# An antibody Fv against growth inhibitor PemK

The target is growth inhibitor PemK from Pseudomonadota: MEMIQRGDLVTVSLQGDYGKPRPALIVQSDLLTELDSVALCPVTSDLRNAIFRVTVEPTAANGLRTLSQVMVDKISTLPRNKISEPFGRLNDERMKAIERALLLIIGII

The starting Fv, with heavy (H:) and light (L:) chains each numbered sequentially: VH: EVQLVQSGAEVKKPGSSVKVSCKASGGSFRNSEFSWVRQAPGQGLEWMGVIVPIPGTTNYAQKFQGRVTITADESTSTAYMELSSLRSEDTAVYYCARLIPKDDWSYSFDYWGQGTLVTVSS VL: NFMLTQPHSVSESPGKTVTISCTRSSGKIEFYSVQWYQQRPGSAPTTVIYDYDERPSGVPDRFSGSIDSSSNSASLTISGLKTEDEADYYCQSYGSNRYVYVFGGGTKLTVL

The two are predicted to dock like this:
Amino acid sequence: MEMIQRGDLVTVSLQGDYGKPRPALIVQSDLLTELDSVALCPVTSDLRNAIFRVTVEPTAANGLRTLSQVMVDKISTLPRNKISEPFGRLNDERMKAIERALLLIIGII
Amino acid sequence: EVQLVQSGAEVKKPGSSVKVSCKASGGSFRNSEFSWVRQAPGQGLEWMGVIVPIPGTTNYAQKFQGRVTITADESTSTAYMELSSLRSEDTAVYYCARLIPKDDWSYSFDYWGQGTLVTVSS
Amino acid sequence: NFMLTQPHSVSESPGKTVTISCTRSSGKIEFYSVQWYQQRPGSAPTTVIYDYDERPSGVPDRFSGSIDSSSNSASLTISGLKTEDEADYYCQSYGSNRYVYVFGGGTKLTVL
Repeated sequence: MEMIQRGDLVTVSLQGDYGKPRPALIVQSDLLTELDSVALCPVTSDLRNAIFRVTVEPTAANGLRTLSQVMVDKISTLPRNKISEPFGRLNDERMKAIERALLLIIGII
Repeated sequence: EVQLVQSGAEVKKPGSSVKVSCKASGGSFRNSEFSWVRQAPGQGLEWMGVIVPIPGTTNYAQKFQGRVTITADESTSTAYMELSSLRSEDTAVYYCARLIPKDDWSYSFDYWGQGTLVTVSS
Repeated sequence: NFMLTQPHSVSESPGKTVTISCTRSSGKIEFYSVQWYQQRPGSAPTTVIYDYDERPSGVPDRFSGSIDSSSNSASLTISGLKTEDEADYYCQSYGSNRYVYVFGGGTKLTVL
């Protein structure tokens, strides 16, 4: 069993076989363990004022090195072979903010 | 300009401890990582551990777990490494190395201290 | 944990090109950036390549870095070799716990 869970922070290769590693947040439901692709949101340190960006401060638990934003509006899927083992997790309070932004983006709320 | 200045050479007996200091100037101490890397005579670089001064998070290489303690004092901009239960094979030059993250994928030790020779003689 | 394996030594003549390899034992190298350090005798290391292929300010463009996913390795290439390039070279990367750092065993470059 892969150890990837919703709320995990991972490193992804977004382009080509030489693309530089970038952090991403796993948002895939833990109930969907048999899928070959995983839903995730990219994480960036290029901070912007945007409604669909959720700011995350670096902590020991989340493993981020600098003030970052989860780009919820850039949710996408990647095959598992483009996703590393987790390096950290978001806390529940930040995950609730992510979940609210997701619902807003897809028009549920 | 960023500089790292380490404490002077030490001669120690087996079974004792050593504490090496690394005073940082320039750049933000709070936004830095400080690693300790040693090099035995004629040997390569060996990472020992890291501290992130805020919030004080540490991580140590498995080989040194239980013998090494890395600390930081923001008020003096100084990182410390203490190695206990010294053995003759701990004779090495001990470097502090500083990473100042520019983004979340910065893993380069951009700044190195001059090194501190610790000799453990039996 | 993982290991980074380098050749123990390489040598080449002035003006020629040398490549130093760095092979990662576990975890895909494309997930974990590679840095290269130069160490002259009696001196602390200095960075010559970070993030696989980036040069710090002041490092000549004859230093370059690359990776090869199929062999799970990184390479440091030094073209137009000069006698001042004679040094030890170390690759470095990190693990899935991003606060675990590992150096390769080092490569002694001799310029003959």

All structures and binding effects here are computed, not measured, and may be mistaken.

## The light-chain loops and the approach to PemK Arg65

The first step is L:S33F, and the predicted verdict is stabilizing for binding. L:Ser33 only grazes Pro21 (unprefixed residues are PemK's), whereas phenylalanine lies against both Lys20 and Pro21. Its ring probably suits the nonpolar surface formed by the proline and the lysine's hydrocarbon stem. L:Tyr32 and L:Ser96 also gain contacts with Glu85. This design becomes the baseline, the best so far, on which further mutations are made.

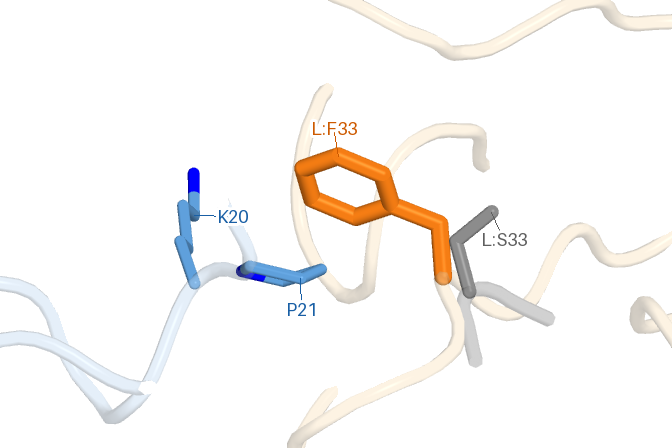
L:S33F beside Lys20 and Pro21, with the old side chain gray, the new one orange and PemK residues blue. Here and below, any dashes link polar atoms that lie close in one sampled model; the text goes by what most predictions agree on, which may be fewer bonds.

With H:Y107Q/L:Y99F, predicted affinity is roughly maintained. H:Gln107 gives up most of the tyrosine's contact with Arg65. L:Phe99, lacking a hydroxyl, loses the hydrogen bond to the Leu64 backbone but stays against Arg65 and adds Gly63, while H:Trp105 reaches Phe87. Losses and gains may cancel, and the baseline stays.

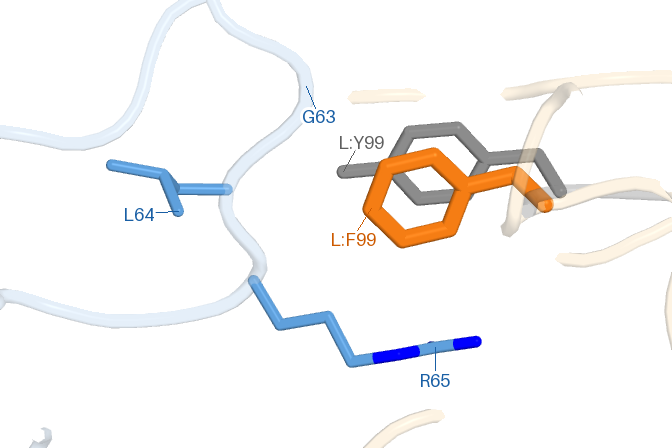
L:Y99F with PemK Gly63, Leu64 and Arg65.

In terms of modelled binding, L:F31Y/L:F33S is a large setback. In the baseline, L:Phe31 nestles among Thr11, Ser13, Lys82, Ile83 and Ser84, and L:Phe33 covers Lys20 and Pro21. The variant cannot be placed reliably on PemK, so there are no new contacts to explain the loss, and it is dropped.

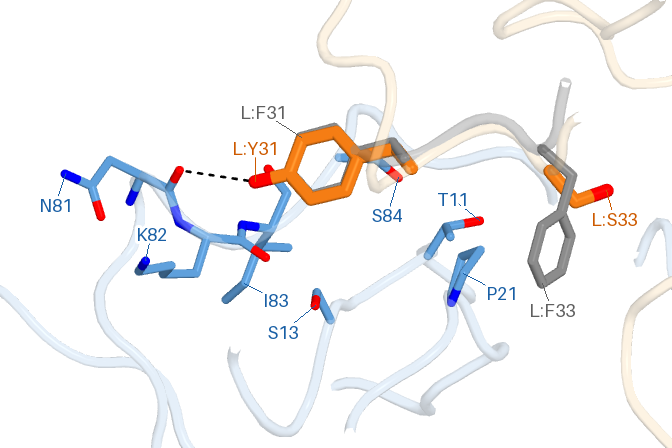
L:F31Y/L:F33S with PemK Thr11, Ser13, Pro21 and Asn81 to Ser84.

Applied to the baseline, H:D104Q/L:F31G is predicted to disfavor binding strongly. Glutamine removes the charge behind H:Asp104's salt bridge with Arg22, and glycine removes the whole side chain of L:Phe31. Again no trustworthy complex emerges. Both such cases alter L:Phe31, which hints at its importance without isolating it.

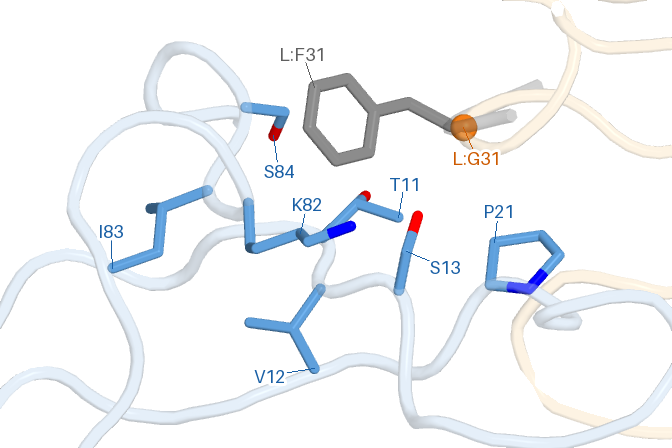
L:F31G with PemK Thr11 to Ser13 and Lys82 to Ser84.

Modelling L:F33S/L:Y101K suggests much poorer binding. Serine leaves Lys20 and scarcely reaches Pro21, while L:Lys101 finds nothing to replace the tyrosine's hydrogen bond to Arg65, whose positive charge may repel it. L:Tyr32 also loses its bond to Glu85. A new salt bridge from L:Asp51 to Lys20 apparently cannot compensate.

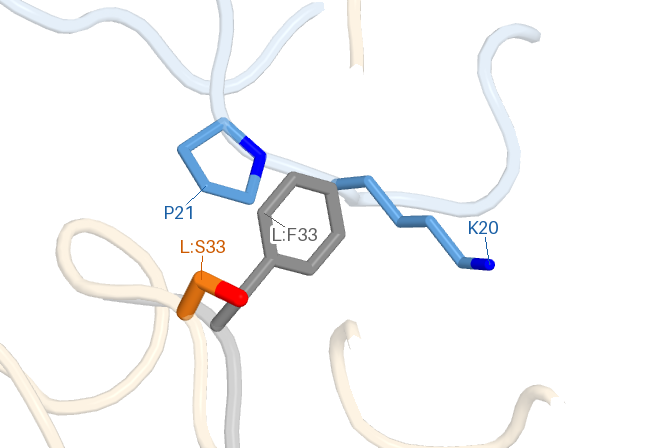
L:F33S beside PemK Lys20 and Pro21.

Relative to the baseline, L:Y52V is expected to make the Fv a far poorer binder. The tyrosine rests on Lys20 and Pro21, but valine makes no lasting contact with PemK. Although H:Asp103 gains a salt bridge with Arg22 and H:Asp104 meets Thr44, this single mutation is costly. Hydrophobicity alone seems insufficient here: the side chain must also reach the surface.

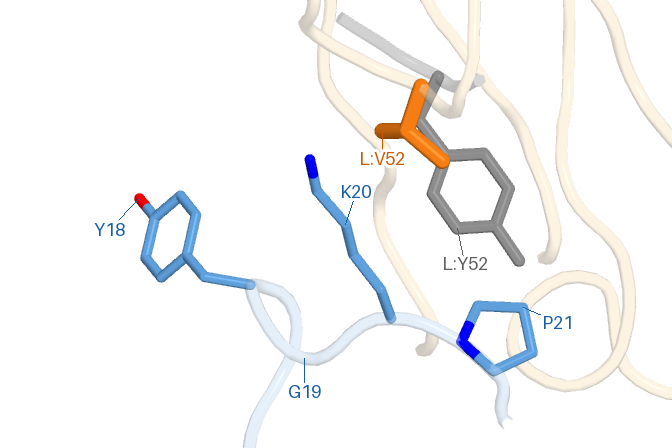
L:Y52V with PemK Tyr18 to Pro21.

For L:F33P/L:Y99H, the computed verdict is destabilizing for binding. L:Pro33 keeps Pro21 but loses Lys20, and L:His99 keeps Arg65 but loses the bond to the Leu64 backbone. Each smaller residue does only part of its predecessor's job, so either could be responsible. The baseline still carries only L:S33F.

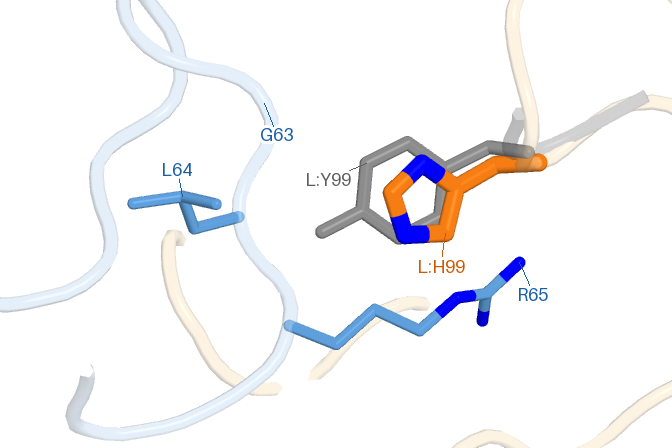
L:Y99H with PemK Gly63, Leu64 and Arg65.

## The PemK loop from Pro58 to Thr66

With H:P101V/L:Y99F, predicted affinity improves. H:Pro101 has no stable contact with PemK, whereas valine settles against Arg65 and Thr66. L:Phe99 again trades the Leu64 hydrogen bond for contact with Gly63, and L:Tyr32 loses its bond to Glu85. The valine's added packing is a plausible cause, but neither mutation is tested alone. Both enter the baseline.

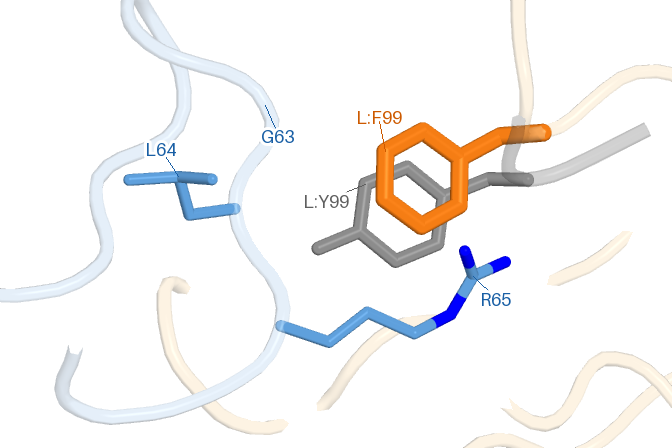
L:Y99F beside PemK Gly63 to Arg65.

In terms of predicted binding, H:P55T is an improvement and is carried forward. Proline in this CDR-H2 position touches only Thr59, while threonine spans Pro58 and Thr59. Contacts also shift elsewhere: H:Ser106 gains a backbone hydrogen bond to Arg65 as L:Arg98 loses one, and H:Asp104 meets Pro23 as L:Tyr52 leaves Lys20. The benefit may therefore combine local packing with a reseating of the Fv.

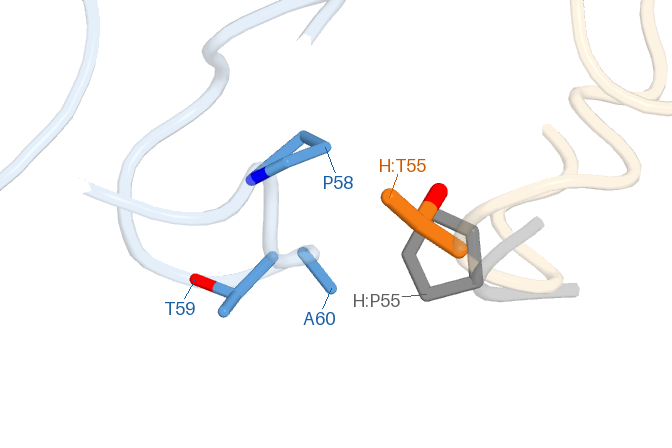
H:P55T with PemK Pro58, Thr59 and Ala60.

## Around PemK Ser13, Lys20 and Arg65

Applied to this baseline, L:F31M/L:F33Y disfavors binding in the model and is set aside. Methionine retains Ser13, Lys82 and Ile83 but loses Thr11 and Ser84, while L:Tyr33 covers Lys20 and Pro21 as phenylalanine does. A flexible chain may fill the L:Phe31 site less well than a flat ring, though the new hydroxyl could also carry a cost.

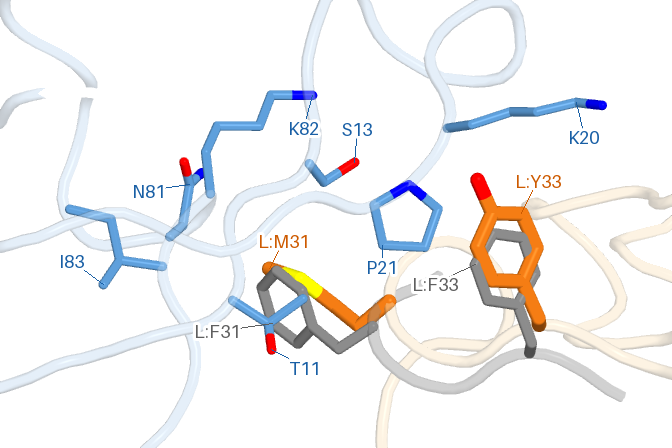
L:F31M/L:F33Y with PemK Thr11, Ser13, Lys20, Pro21 and Asn81 to Ile83.

Modelling L:E54Y/L:R98W suggests poorer binding. L:Tyr54 replaces a salt bridge to Lys20 with a hydrogen bond and packing. L:Trp98 removes a positive charge close to Arg65, keeps Phe87, and exchanges a hydrogen bond to the Gly63 backbone for bonds to Thr11 and Arg65. Despite some gains elsewhere, H:Val101 loses Arg65, and H:Asp104 loses Pro23 and Arg65. The missing ion pair or the shifted CDR-H3 contacts may outweigh the relief of repulsion.

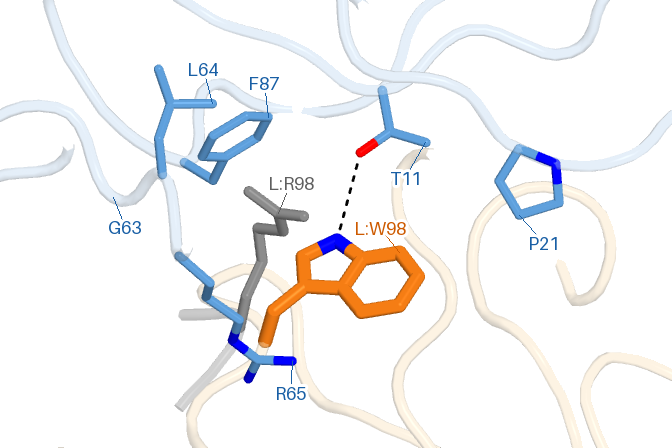
L:R98W with PemK Thr11, Gly63, Arg65 and Phe87.

Relative to the baseline, H:Y107G is expected to give a roughly equivalent binder. Glycine abandons the ring's contact with Arg65, L:Tyr101 loses its bond to that arginine, and L:Ser96 leaves Glu85. In return, H:Glu33 packs against Arg65 and H:Asp104 bonds to Ser68. As the earlier glutamine also suggests, this ring appears dispensable, but the baseline keeps it.

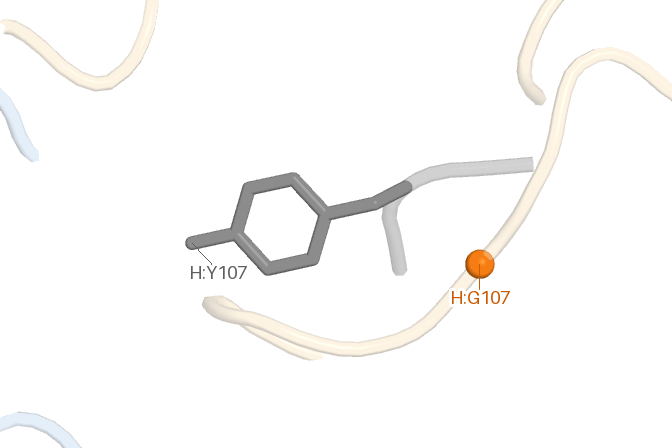
H:Y107G, with the old binder laid onto the new pose and no PemK residue near enough to draw.

For H:W105Y/L:E30F, the predicted verdict is stabilizing, and both mutations join the baseline. H:Tyr105 keeps the tryptophan's contact with Arg22 and adds Pro23. L:Glu30 merely brushes Pro21, whereas phenylalanine lies on Ser13. H:Asp104 gains Leu64, while L:Lys28 loses its bond to Asn81 and L:Arg98 its packing with Arg65. Both new rings plausibly improve the fit, and their shares cannot be separated.

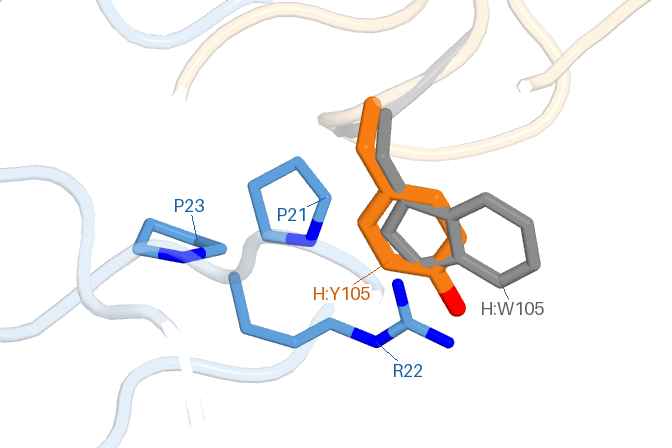
H:W105Y with PemK Pro21, Arg22 and Pro23.

## CDR-H2 and CDR-L1 at PemK Pro58 and Ser13

With H:T55P, computed affinity worsens. The restored proline holds neither Pro58 nor Thr59, and H:Ser106 loses its backbone bond to Arg65, although H:Glu33 gains packing there. That bond arrives with threonine and leaves with it, supporting the idea that this position influences how the neighboring loop sits. Threonine stays.

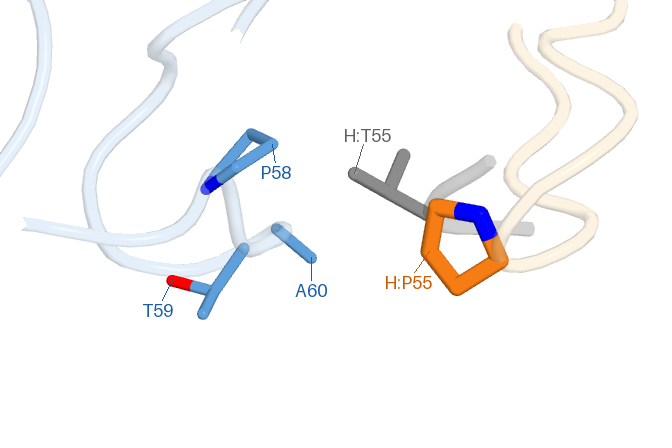
H:T55P with PemK Pro58, Thr59 and Ala60.

In terms of modelled binding, L:F30Y is neither a clear gain nor a clear loss. Tyrosine preserves the contact with Ser13 and adds a hydrogen bond to the Asn81 backbone. Such a bond may only repay the cost of taking its partners out of water. The baseline retains phenylalanine.

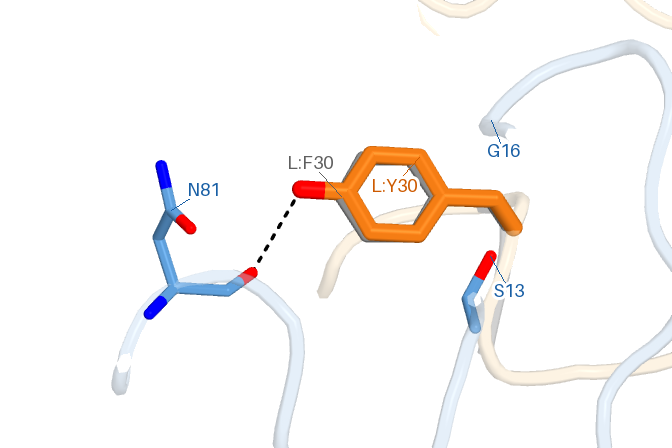
L:F30Y with PemK Ser13, Gly16 and Asn81.

Applied to the baseline, H:I54E/H:D104V is predicted to disfavor binding severely. H:Ile54 rests on Pro58, which the charged glutamate hardly reaches. H:Val104 keeps Pro23 and adds Thr44, but gives up Leu64 and the aspartate's hydrogen bond to the Arg65 backbone. Either mismatch could matter: a charge facing a nonpolar ring, or a hydrocarbon replacing a hydrogen-bond acceptor.

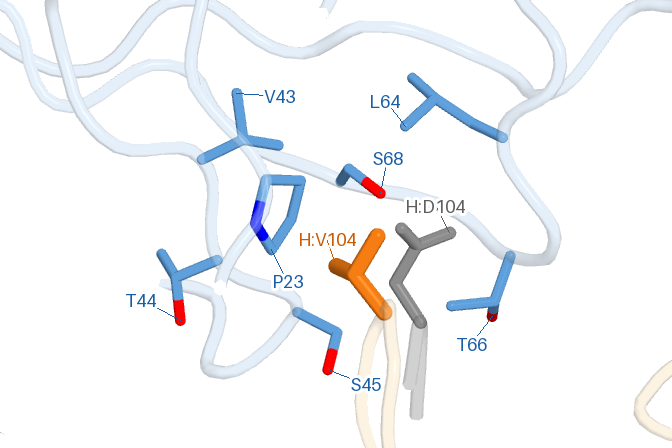
H:D104V with PemK Pro23, Thr44, Leu64 and neighboring residues.

Modelling H:T55F/L:F33Y suggests poorer binding. Both residues keep their former partners, while H:Phe55 adds Ala60 and L:Tyr33 adds a hydrogen bond to Arg22, so the contacts do not explain the loss. Both variants containing L:Tyr33 fall behind, but each carries another mutation.

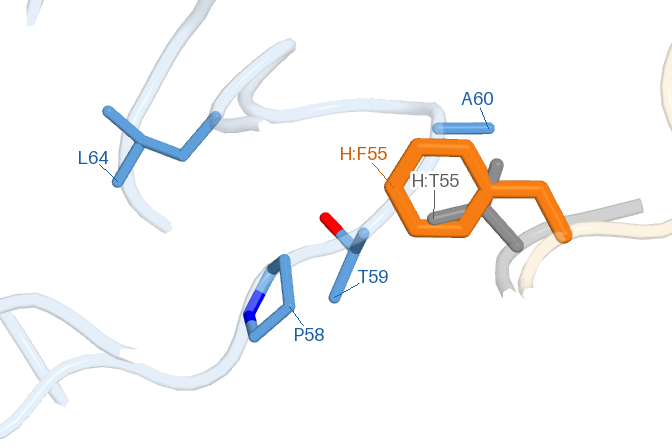
H:T55F with PemK Pro58, Thr59, Ala60 and Leu64.

## The whole interface

The best design carries H:P55T/H:P101V/H:W105Y and L:E30F/L:S33F/L:Y99F. It is predicted to bind far better than the starting Fv, and its interface is modelled with confidence.

Its sequence is: VH: EVQLVQSGAEVKKPGSSVKVSCKASGGSFRNSEFSWVRQAPGQGLEWMGVIVPITGTTNYAQKFQGRVTITADESTSTAYMELSSLRSEDTAVYYCARLIVKDDYSYSFDYWGQGTLVTVSS VL: NFMLTQPHSVSESPGKTVTISCTRSSGKIFFYFVQWYQQRPGSAPTTVIYDYDERPSGVPDRFSGSIDSSSNSASLTISGLKTEDEADYYCQSYGSNRFVYVFGGGTKLTVL

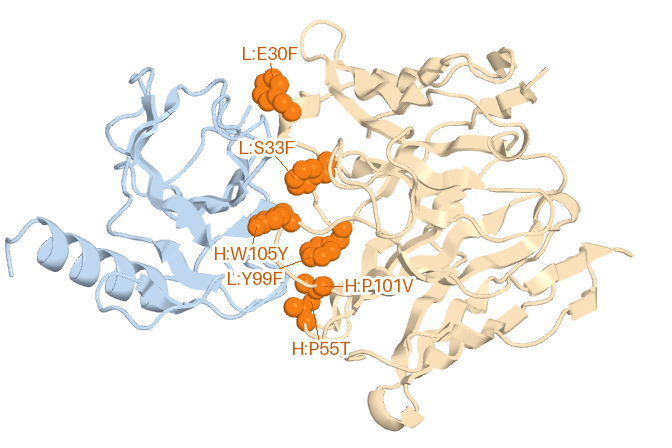
The final complex, with PemK pale blue, the Fv pale orange and the side chains that differ from the start as orange spheres.

On the light chain, the predictions favor aromatic rings that reach PemK's surface: L:Phe33 and L:Tyr52 over Lys20 and Pro21, and either phenylalanine or tyrosine at L:30 against Ser13. L:Phe31, which spans Thr11, Ser13 and Lys82 to Ser84, also seems worth keeping, although it is only ever changed in pairs. L:Asp53 and L:Glu54 supply negative charge for Lys20.

Around Arg65, the favored design combines a salt bridge from H:Glu33, hydrogen bonds from H:Asp104 and H:Ser106, and nonpolar contact from H:Val101 and L:Phe99. The ring of H:Tyr107 appears optional. H:Tyr105 covers Arg22 and Pro23, while the Pro58 patch is met by nonpolar H:Ile54 and by threonine, in preference to proline, at H:55.

The predictions argue against shrinking the rings at L:31, L:33 and L:52. With less certainty, because the evidence comes from paired mutations, they also discourage adding hydroxyls at L:31 or L:33, removing the acids at H:104 or L:54, and placing glutamate at H:54 or lysine at L:101. An extra hydrogen bond or contact is not in itself a sign of better predicted binding.